Mutating a minibinder against a DUF2442 domain-containing protein

The target is a DUF2442 domain-containing protein from Parabacteroides goldsteinii.

Target sequence: MILLVTSAEYLGKYSLLCTFNNGEKRKVDLTPLLEYPAYKELADEKEFIRYGVDGTVFWANGADIAPEYLLEHGVEC

Starting binder: QSEEELARERLGPEDFEEFMRFLYEQVGPASTDRGAAITFMEFLVERKGMTPEEAAELALRVFGPAARPYAEEFLRMMQ

The two are predicted to dock like this:
Amino acid sequence: MILLVTSAEYLGKYSLLCTFNNGEKRKVDLTPLLEYPAYKELADEKEFIRYGVDGTVFWANGADIAPEYLLEHGVEC
Amino acid sequence: QSEEELARERLGPEDFEEFMRFLYEQVGPASTDRGAAITFMEFLVERKGMTPEEAAELALRVFGPAARPYAEEFLRMMQ
Repeated sequence: MILLVTSAEYLGKYSLLCTFNNGEKRKVDLTPLLEYPAYKELADEKEFIRYGVDGTVFWANGADIAPEYLLEHGVEC
Repeated sequence: QSEEELARERLGPEDFEEFMRFLYEQVGPASTDRGAAITFMEFLVERKGMTPEEAAELALRVFGPAARPYAEEFLRMMQ
């Protein structure tokens, strides 16, 4: 089965509550990604909250995040 | 044959290692297939002196037709 994100809720402080097509949920702190050029513009919280979900989390500037990263680096909840 | 194996064979070991380092520097541990393909073409333009069209063409040869939407997206971004 290809892992997909089915929903993502903003929890504040650059954290998302992600649900996956395998029934899992994870609270993921995305602050560590903000140091990389692909994501650094999202350190502006007004831009960070303008994400979408289409198979995974994405932003209008072209950034997206592997569902596997979100599953592996999130905490169970 | 995996995309990683194809890239390693077609770029050679030094260029493949350089690409993987560039990819991690830009995206960290979170790259998608799309993100990796876009970054590969950026790498070819910025570090290997290719035109965007040459980079898109090589990406299609390396990754096959599945990369076509990403190559088209890359070319639109470069206009």

Every structure and every change in binding described here is computed, not measured.

The first candidate puts tryptophan in place of the binder's Ala30, a loop residue that rests against target Leu33 and Tyr69 and shares a backbone hydrogen bond with target Ala66. This variant is predicted to bind far worse than the starting design, which remains the baseline. No reliable bound arrangement emerges, probably because the large indole cannot fit where a methyl group sat.

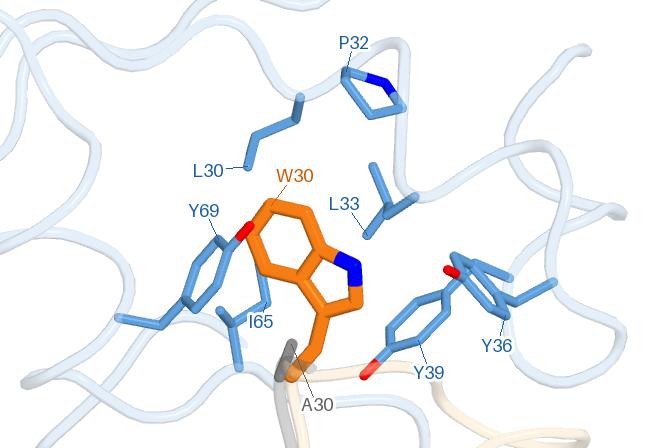
Tryptophan in place of Ala30, with the old side chain gray, the new one orange and target residues, including Leu33 and Tyr69, blue. These views use one predicted model apiece and draw its polar contacts as dashes; the text goes by what most predictions agree on, which may be fewer bonds.

Next comes phenylalanine in place of the binder's Pro29, a loop residue nestled among target Leu33, Tyr36 and Tyr69. Given this mutation, binding is expected to be greatly diminished. The phenylalanine only grazes target Tyr69, and binder Tyr24 loses its packing against target Tyr36, although binder Arg34 gains packing against target Gly62. Proline's compact ring likely both fits this hydrophobic patch and shapes the loop.

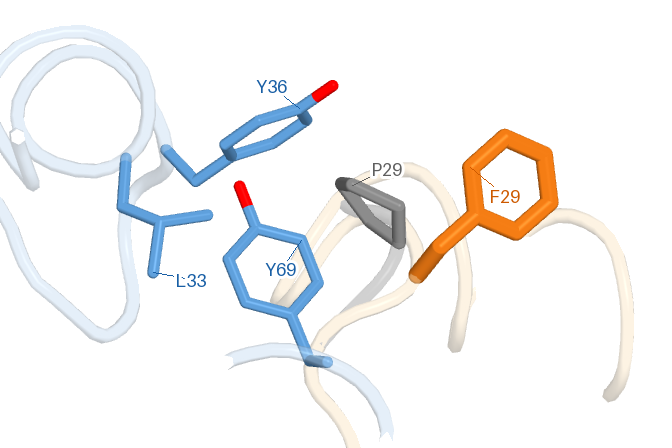
Phenylalanine in place of Pro29, with target Leu33, Tyr36 and Tyr69.

In the binder's third helix, alanine goes in place of Gly35, which has no lasting target contact. The predicted interface is better than the baseline's, so the mutation is carried forward. Ala35 brushes target Asp64, and binder Val27 now leans on target Ala38. Alanine favors helices more than glycine does, so it may steady the segment following the binding loop.

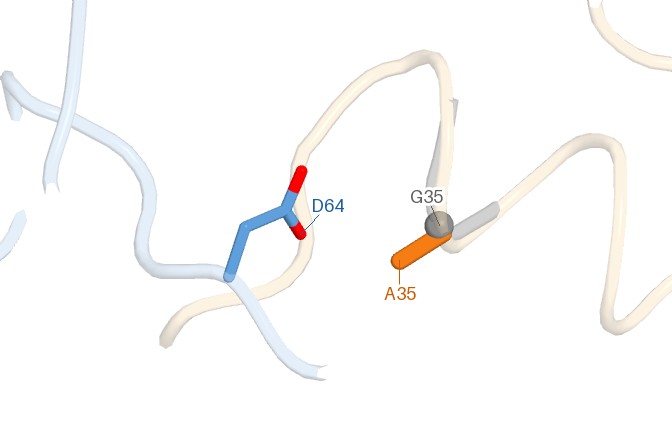
Alanine in place of Gly35, with target Asp64.

The next candidate has leucine in place of the binder's Ala30, tryptophan in place of Ser31 and lysine in place of Arg34. Ala30 lies against target Leu33 and Tyr69, and Ser31 skims target Ala66. Arg34, in the third helix, forms a salt bridge with target Asp64 and a hydrogen bond to the backbone of target Gly62. Together these mutations are expected to lower affinity sharply. The binder cannot be placed with confidence. A crowded loop and the loss of arginine's branched, hydrogen-bonding tip are both plausible causes, which this candidate cannot separate.

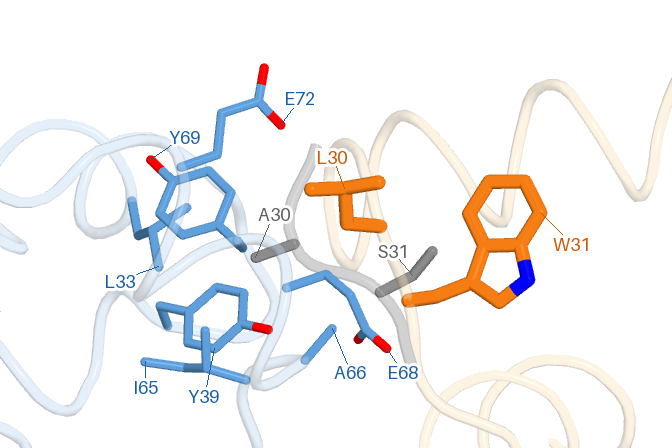
Leucine in place of Ala30 and tryptophan in place of Ser31, with target residues including Leu33, Ala66 and Tyr69.

Another combination puts serine in place of the binder's Glu3, methionine in place of Gln26 and alanine in place of Ser31. Glu3, in the first helix, has no stable target contact, and Ser31 only skims target Ala66. Gln26, in the second helix, lies against target Pro37 and shares a backbone hydrogen bond with target Ala38. Were the binder to take on all three, predicted binding would stay about the same, so the baseline stands. The contacts persist, which makes sense for a hydrogen bond that uses no side-chain atoms.

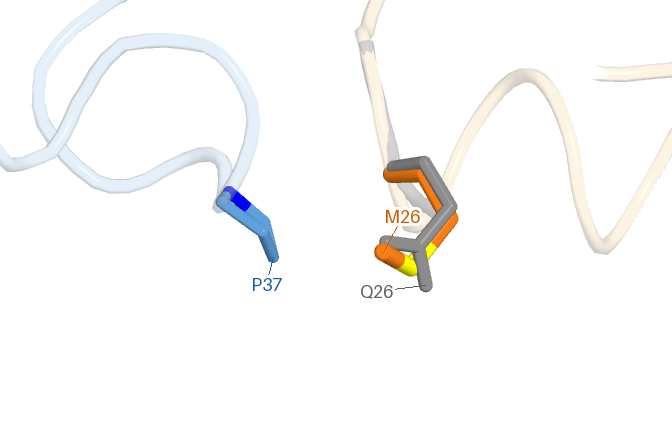
Methionine in place of Gln26, with target Pro37.

Back in the binder's loop, isoleucine goes in place of Gly28, which lightly touches target Tyr36. This variant comes out far worse in predicted binding, with no dependable complex. Glycine can adopt backbone angles that other residues resist, and the loop may need that freedom.

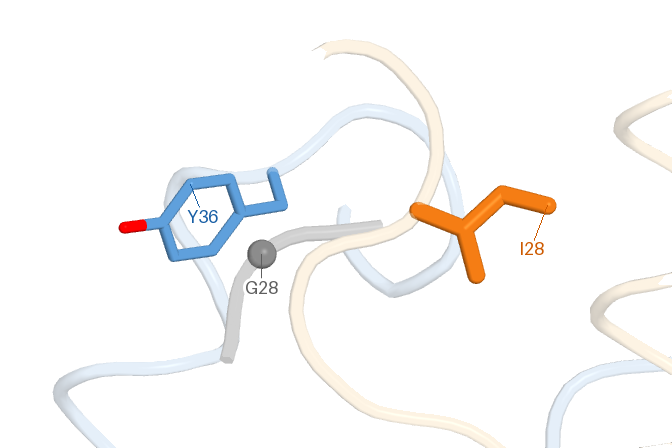
Isoleucine in place of Gly28, laid onto the earlier design's pose, with target Tyr36.

Valine in place of the binder's Pro29 revisits the contact with target Leu33, Tyr36 and Tyr69. With this mutation, much weaker binding is expected, and the binder's placement becomes uncertain. Valine is hydrophobic and close to proline in size, which suggests that the ring's shape and its restraint on the backbone are what matter.

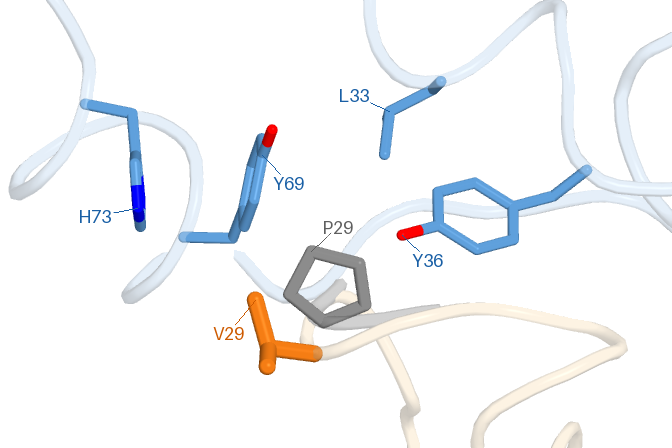
Valine in place of Pro29, with target Leu33, Tyr36, Tyr69 and His73.

The next candidate has methionine in place of the binder's Gly28, at the edge of target Tyr36. Its modelled binding falls far below the baseline's, and no convincing complex forms. Methionine is flexible and unbranched, so isoleucine's branching is unlikely to be the whole problem here.

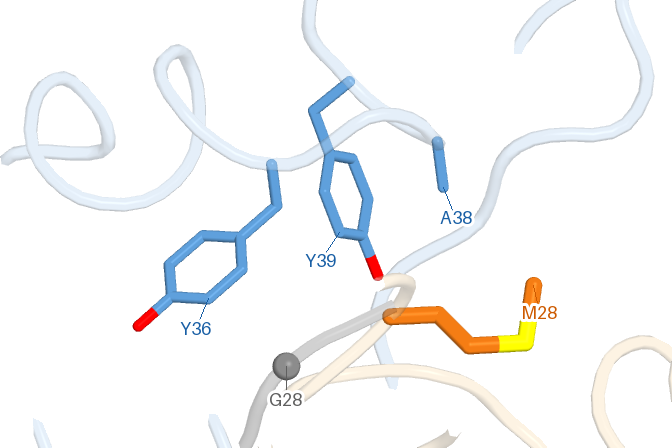
Methionine in place of Gly28, with target Tyr36, Ala38 and Tyr39.

Now the binder takes lysine in place of Glu3, serine in place of Thr32 and glycine in place of Ala35. Glu3 has no regular target partner, and Ala35 brushes target Asp64. Thr32, in the loop, hydrogen-bonds to that aspartate and packs against it and target Ile65 and Ala66. These mutations are expected to lower affinity. Ser32 keeps the hydrogen bond but packs only against target Ala66, while Gly35 still brushes the aspartate and Lys3 stays uninvolved. Binder Val27 loses target Ala38, though binder Ala30 and Arg34 gain packing against target Tyr39 and Asp64, respectively. Losing threonine's methyl group, restoring a flexible glycine, or both could be responsible.

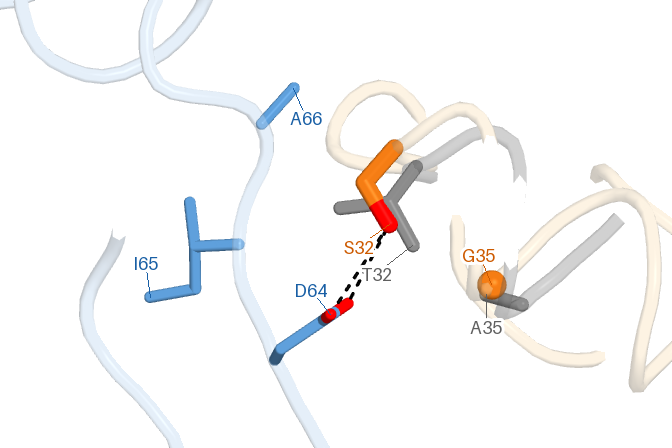
Serine in place of Thr32 and glycine in place of Ala35, with target Asp64, Ile65 and Ala66.

Leucine in place of the binder's Ala30, against target Leu33 and Tyr69, is then tried alone. Were the binder to adopt it, the predicted result would be a large loss of binding. No trustworthy arrangement is found, likely because of crowding. This mutation alone could therefore account for the earlier loss alongside Trp31 and Lys34.

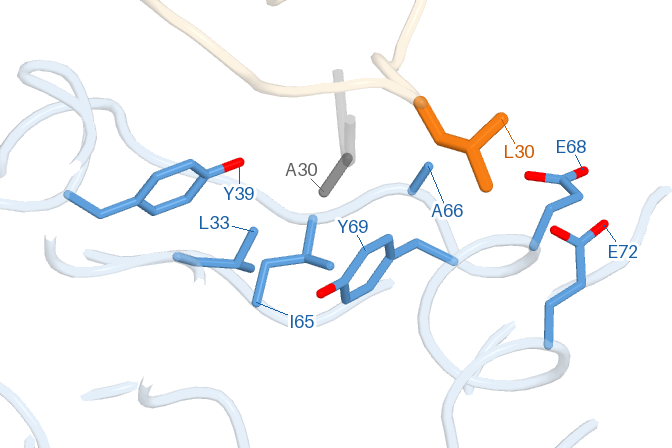
Leucine in place of Ala30, laid onto the earlier design's pose, with target residues including Leu33, Ala66 and Tyr69.

Another candidate has methionine in place of the binder's Gln26, asparagine in place of Ser31 and tryptophan in place of Arg34. On the target, the glutamine meets Pro37 and Ala38, the serine skims Ala66, and the arginine holds Gly62 and Asp64. The prediction for this variant is far worse binding. Met26 and Asn31 preserve the old contacts. Trp34 still hydrogen-bonds to target Gly62 and lies against Asp64, but the salt bridge is gone, and binder Val27 loses target Ala38. The missing positive charge is a plausible cause, though it is not tested separately.

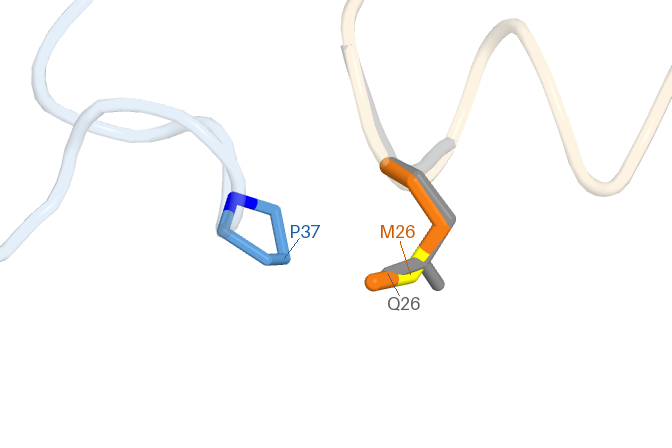
Methionine in place of Gln26, with target Pro37.

Alanine in place of the binder's Ser31, which skims target Ala66, now appears by itself. Given this mutation, binding is expected to be essentially unaltered, and the baseline stays. The same faint contact remains, so serine's hydroxyl seems dispensable.

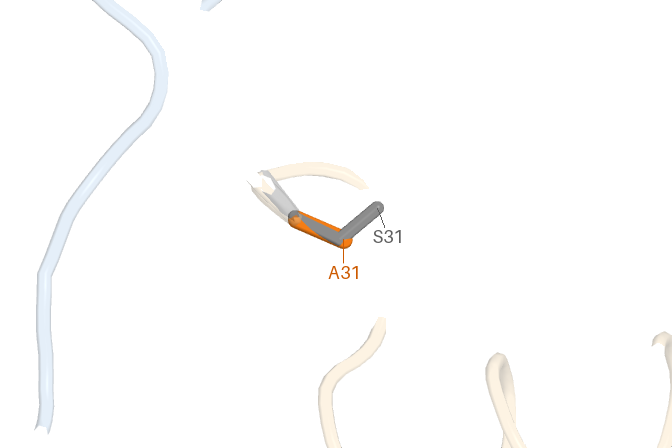
Alanine in place of Ser31, with no target residue close enough to draw.

Valine in place of the binder's Ala30 offers target Leu33 and Tyr69 a modestly larger side chain. Predicted binding is far poorer than the baseline's, with no well-defined complex. Valine, leucine and tryptophan all fare alike, suggesting room for little more than a methyl group.

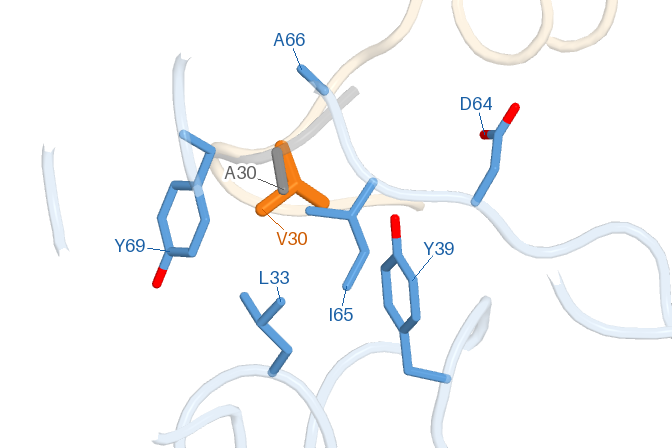
Valine in place of Ala30, with target residues including Leu33, Ala66 and Tyr69.

In the fifth helix, serine goes in place of the binder's own Ala66, which has no persistent target contact. This mutation is expected to leave affinity roughly intact and is not kept. The serine finds no target partner either, which probably explains the indifference.

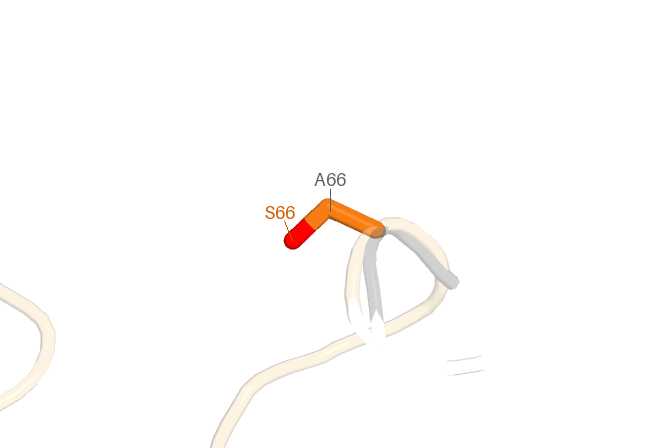
Serine in place of binder Ala66, with no target residue close enough to draw.

Tryptophan in place of the binder's Gly28 brings an aromatic ring to the light contact with target Tyr36. Were the binder to carry it, computed binding would drop steeply. The complex is again uncertain. As with isoleucine and methionine, the loop may need glycine's backbone freedom or lack space for a sizeable side chain.

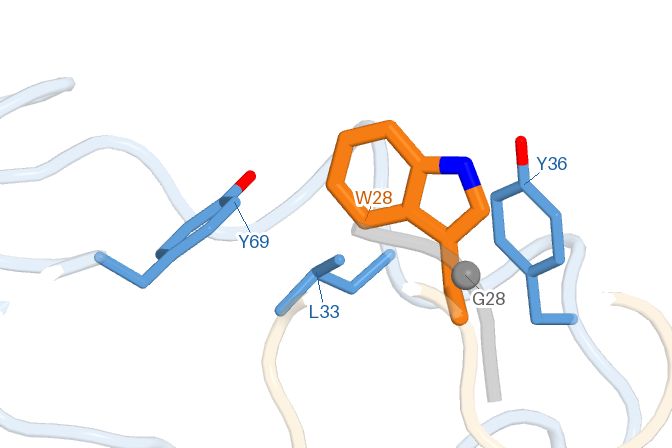
Tryptophan in place of Gly28, with target Leu33, Tyr36 and Tyr69.

The next candidate combines serine in place of the binder's Glu3, alanine in place of Ser31 and valine in place of Ala36, in the third helix. Of these, only Ser31 reaches the target, faintly, at Ala66. This variant is predicted to bind better and becomes the baseline. Ala31 keeps the faint touch, while Ser3 and Val36 make no steady contact, so the contacts do not explain the gain. Only Val36 is absent from earlier neutral candidates, but it is never tried alone, so the credit stays with the combination.

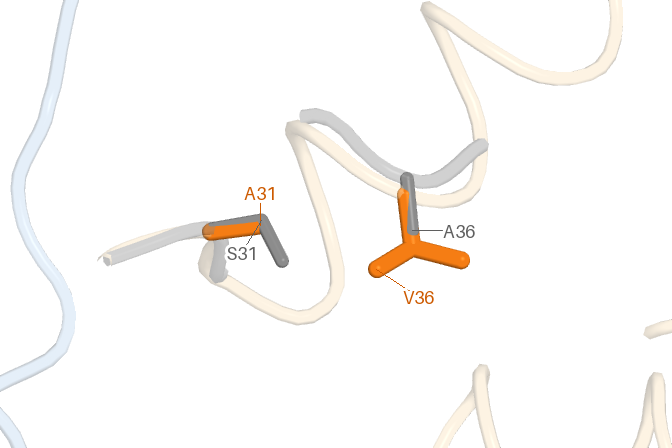
Alanine in place of Ser31 and valine in place of Ala36, with no target residue close enough to draw.

The best design carries Ser3, Ala31, Ala35 and Val36. It has a confidently modelled interface and is predicted to bind far better than the starting design.

Final binder: QSSEELARERLGPEDFEEFMRFLYEQVGPAATDRAVAITFMEFLVERKGMTPEEAAELALRVFGPAARPYAEEFLRMMQ

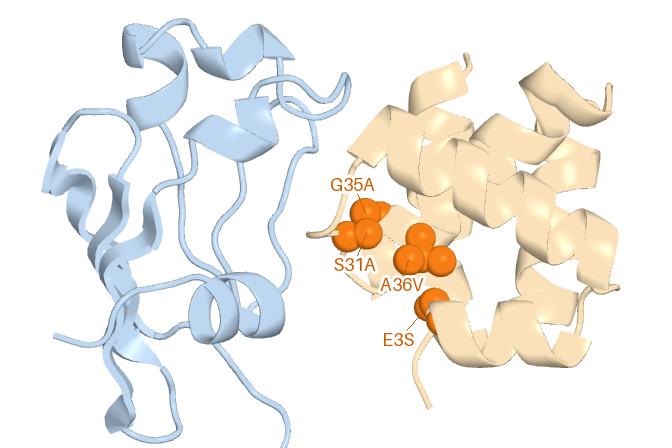
The final complex, with the target pale blue, the binder pale orange and side chains that differ from the start as orange spheres.

For this target, the predictions favor a compact binder loop: glycine at 28, proline at 29 against target Leu33, Tyr36 and Tyr69, and alanine at 30 with its backbone bonded to target Ala66. Around target Asp64, they favor threonine at 32 for hydrogen bonding and packing, and arginine at 34 for a salt bridge and a bond to target Gly62, although both positions are changed only in combinations. In the binder's second helix, aromatic Tyr24 packs against and hydrogen-bonds to target Tyr36, the backbone at 26 bonds to target Ala38, and hydrophobic Val27 meets target Ala38 and Tyr39.

The changes to avoid in the binder are added bulk at 28 or 30, replacement of Pro29 and, less certainly, trimming Thr32 or removing the charge at 34. The predicted gains come from leaving those central contacts in place and adjusting residues that hardly meet the target, such as helix-friendly alanine at 35.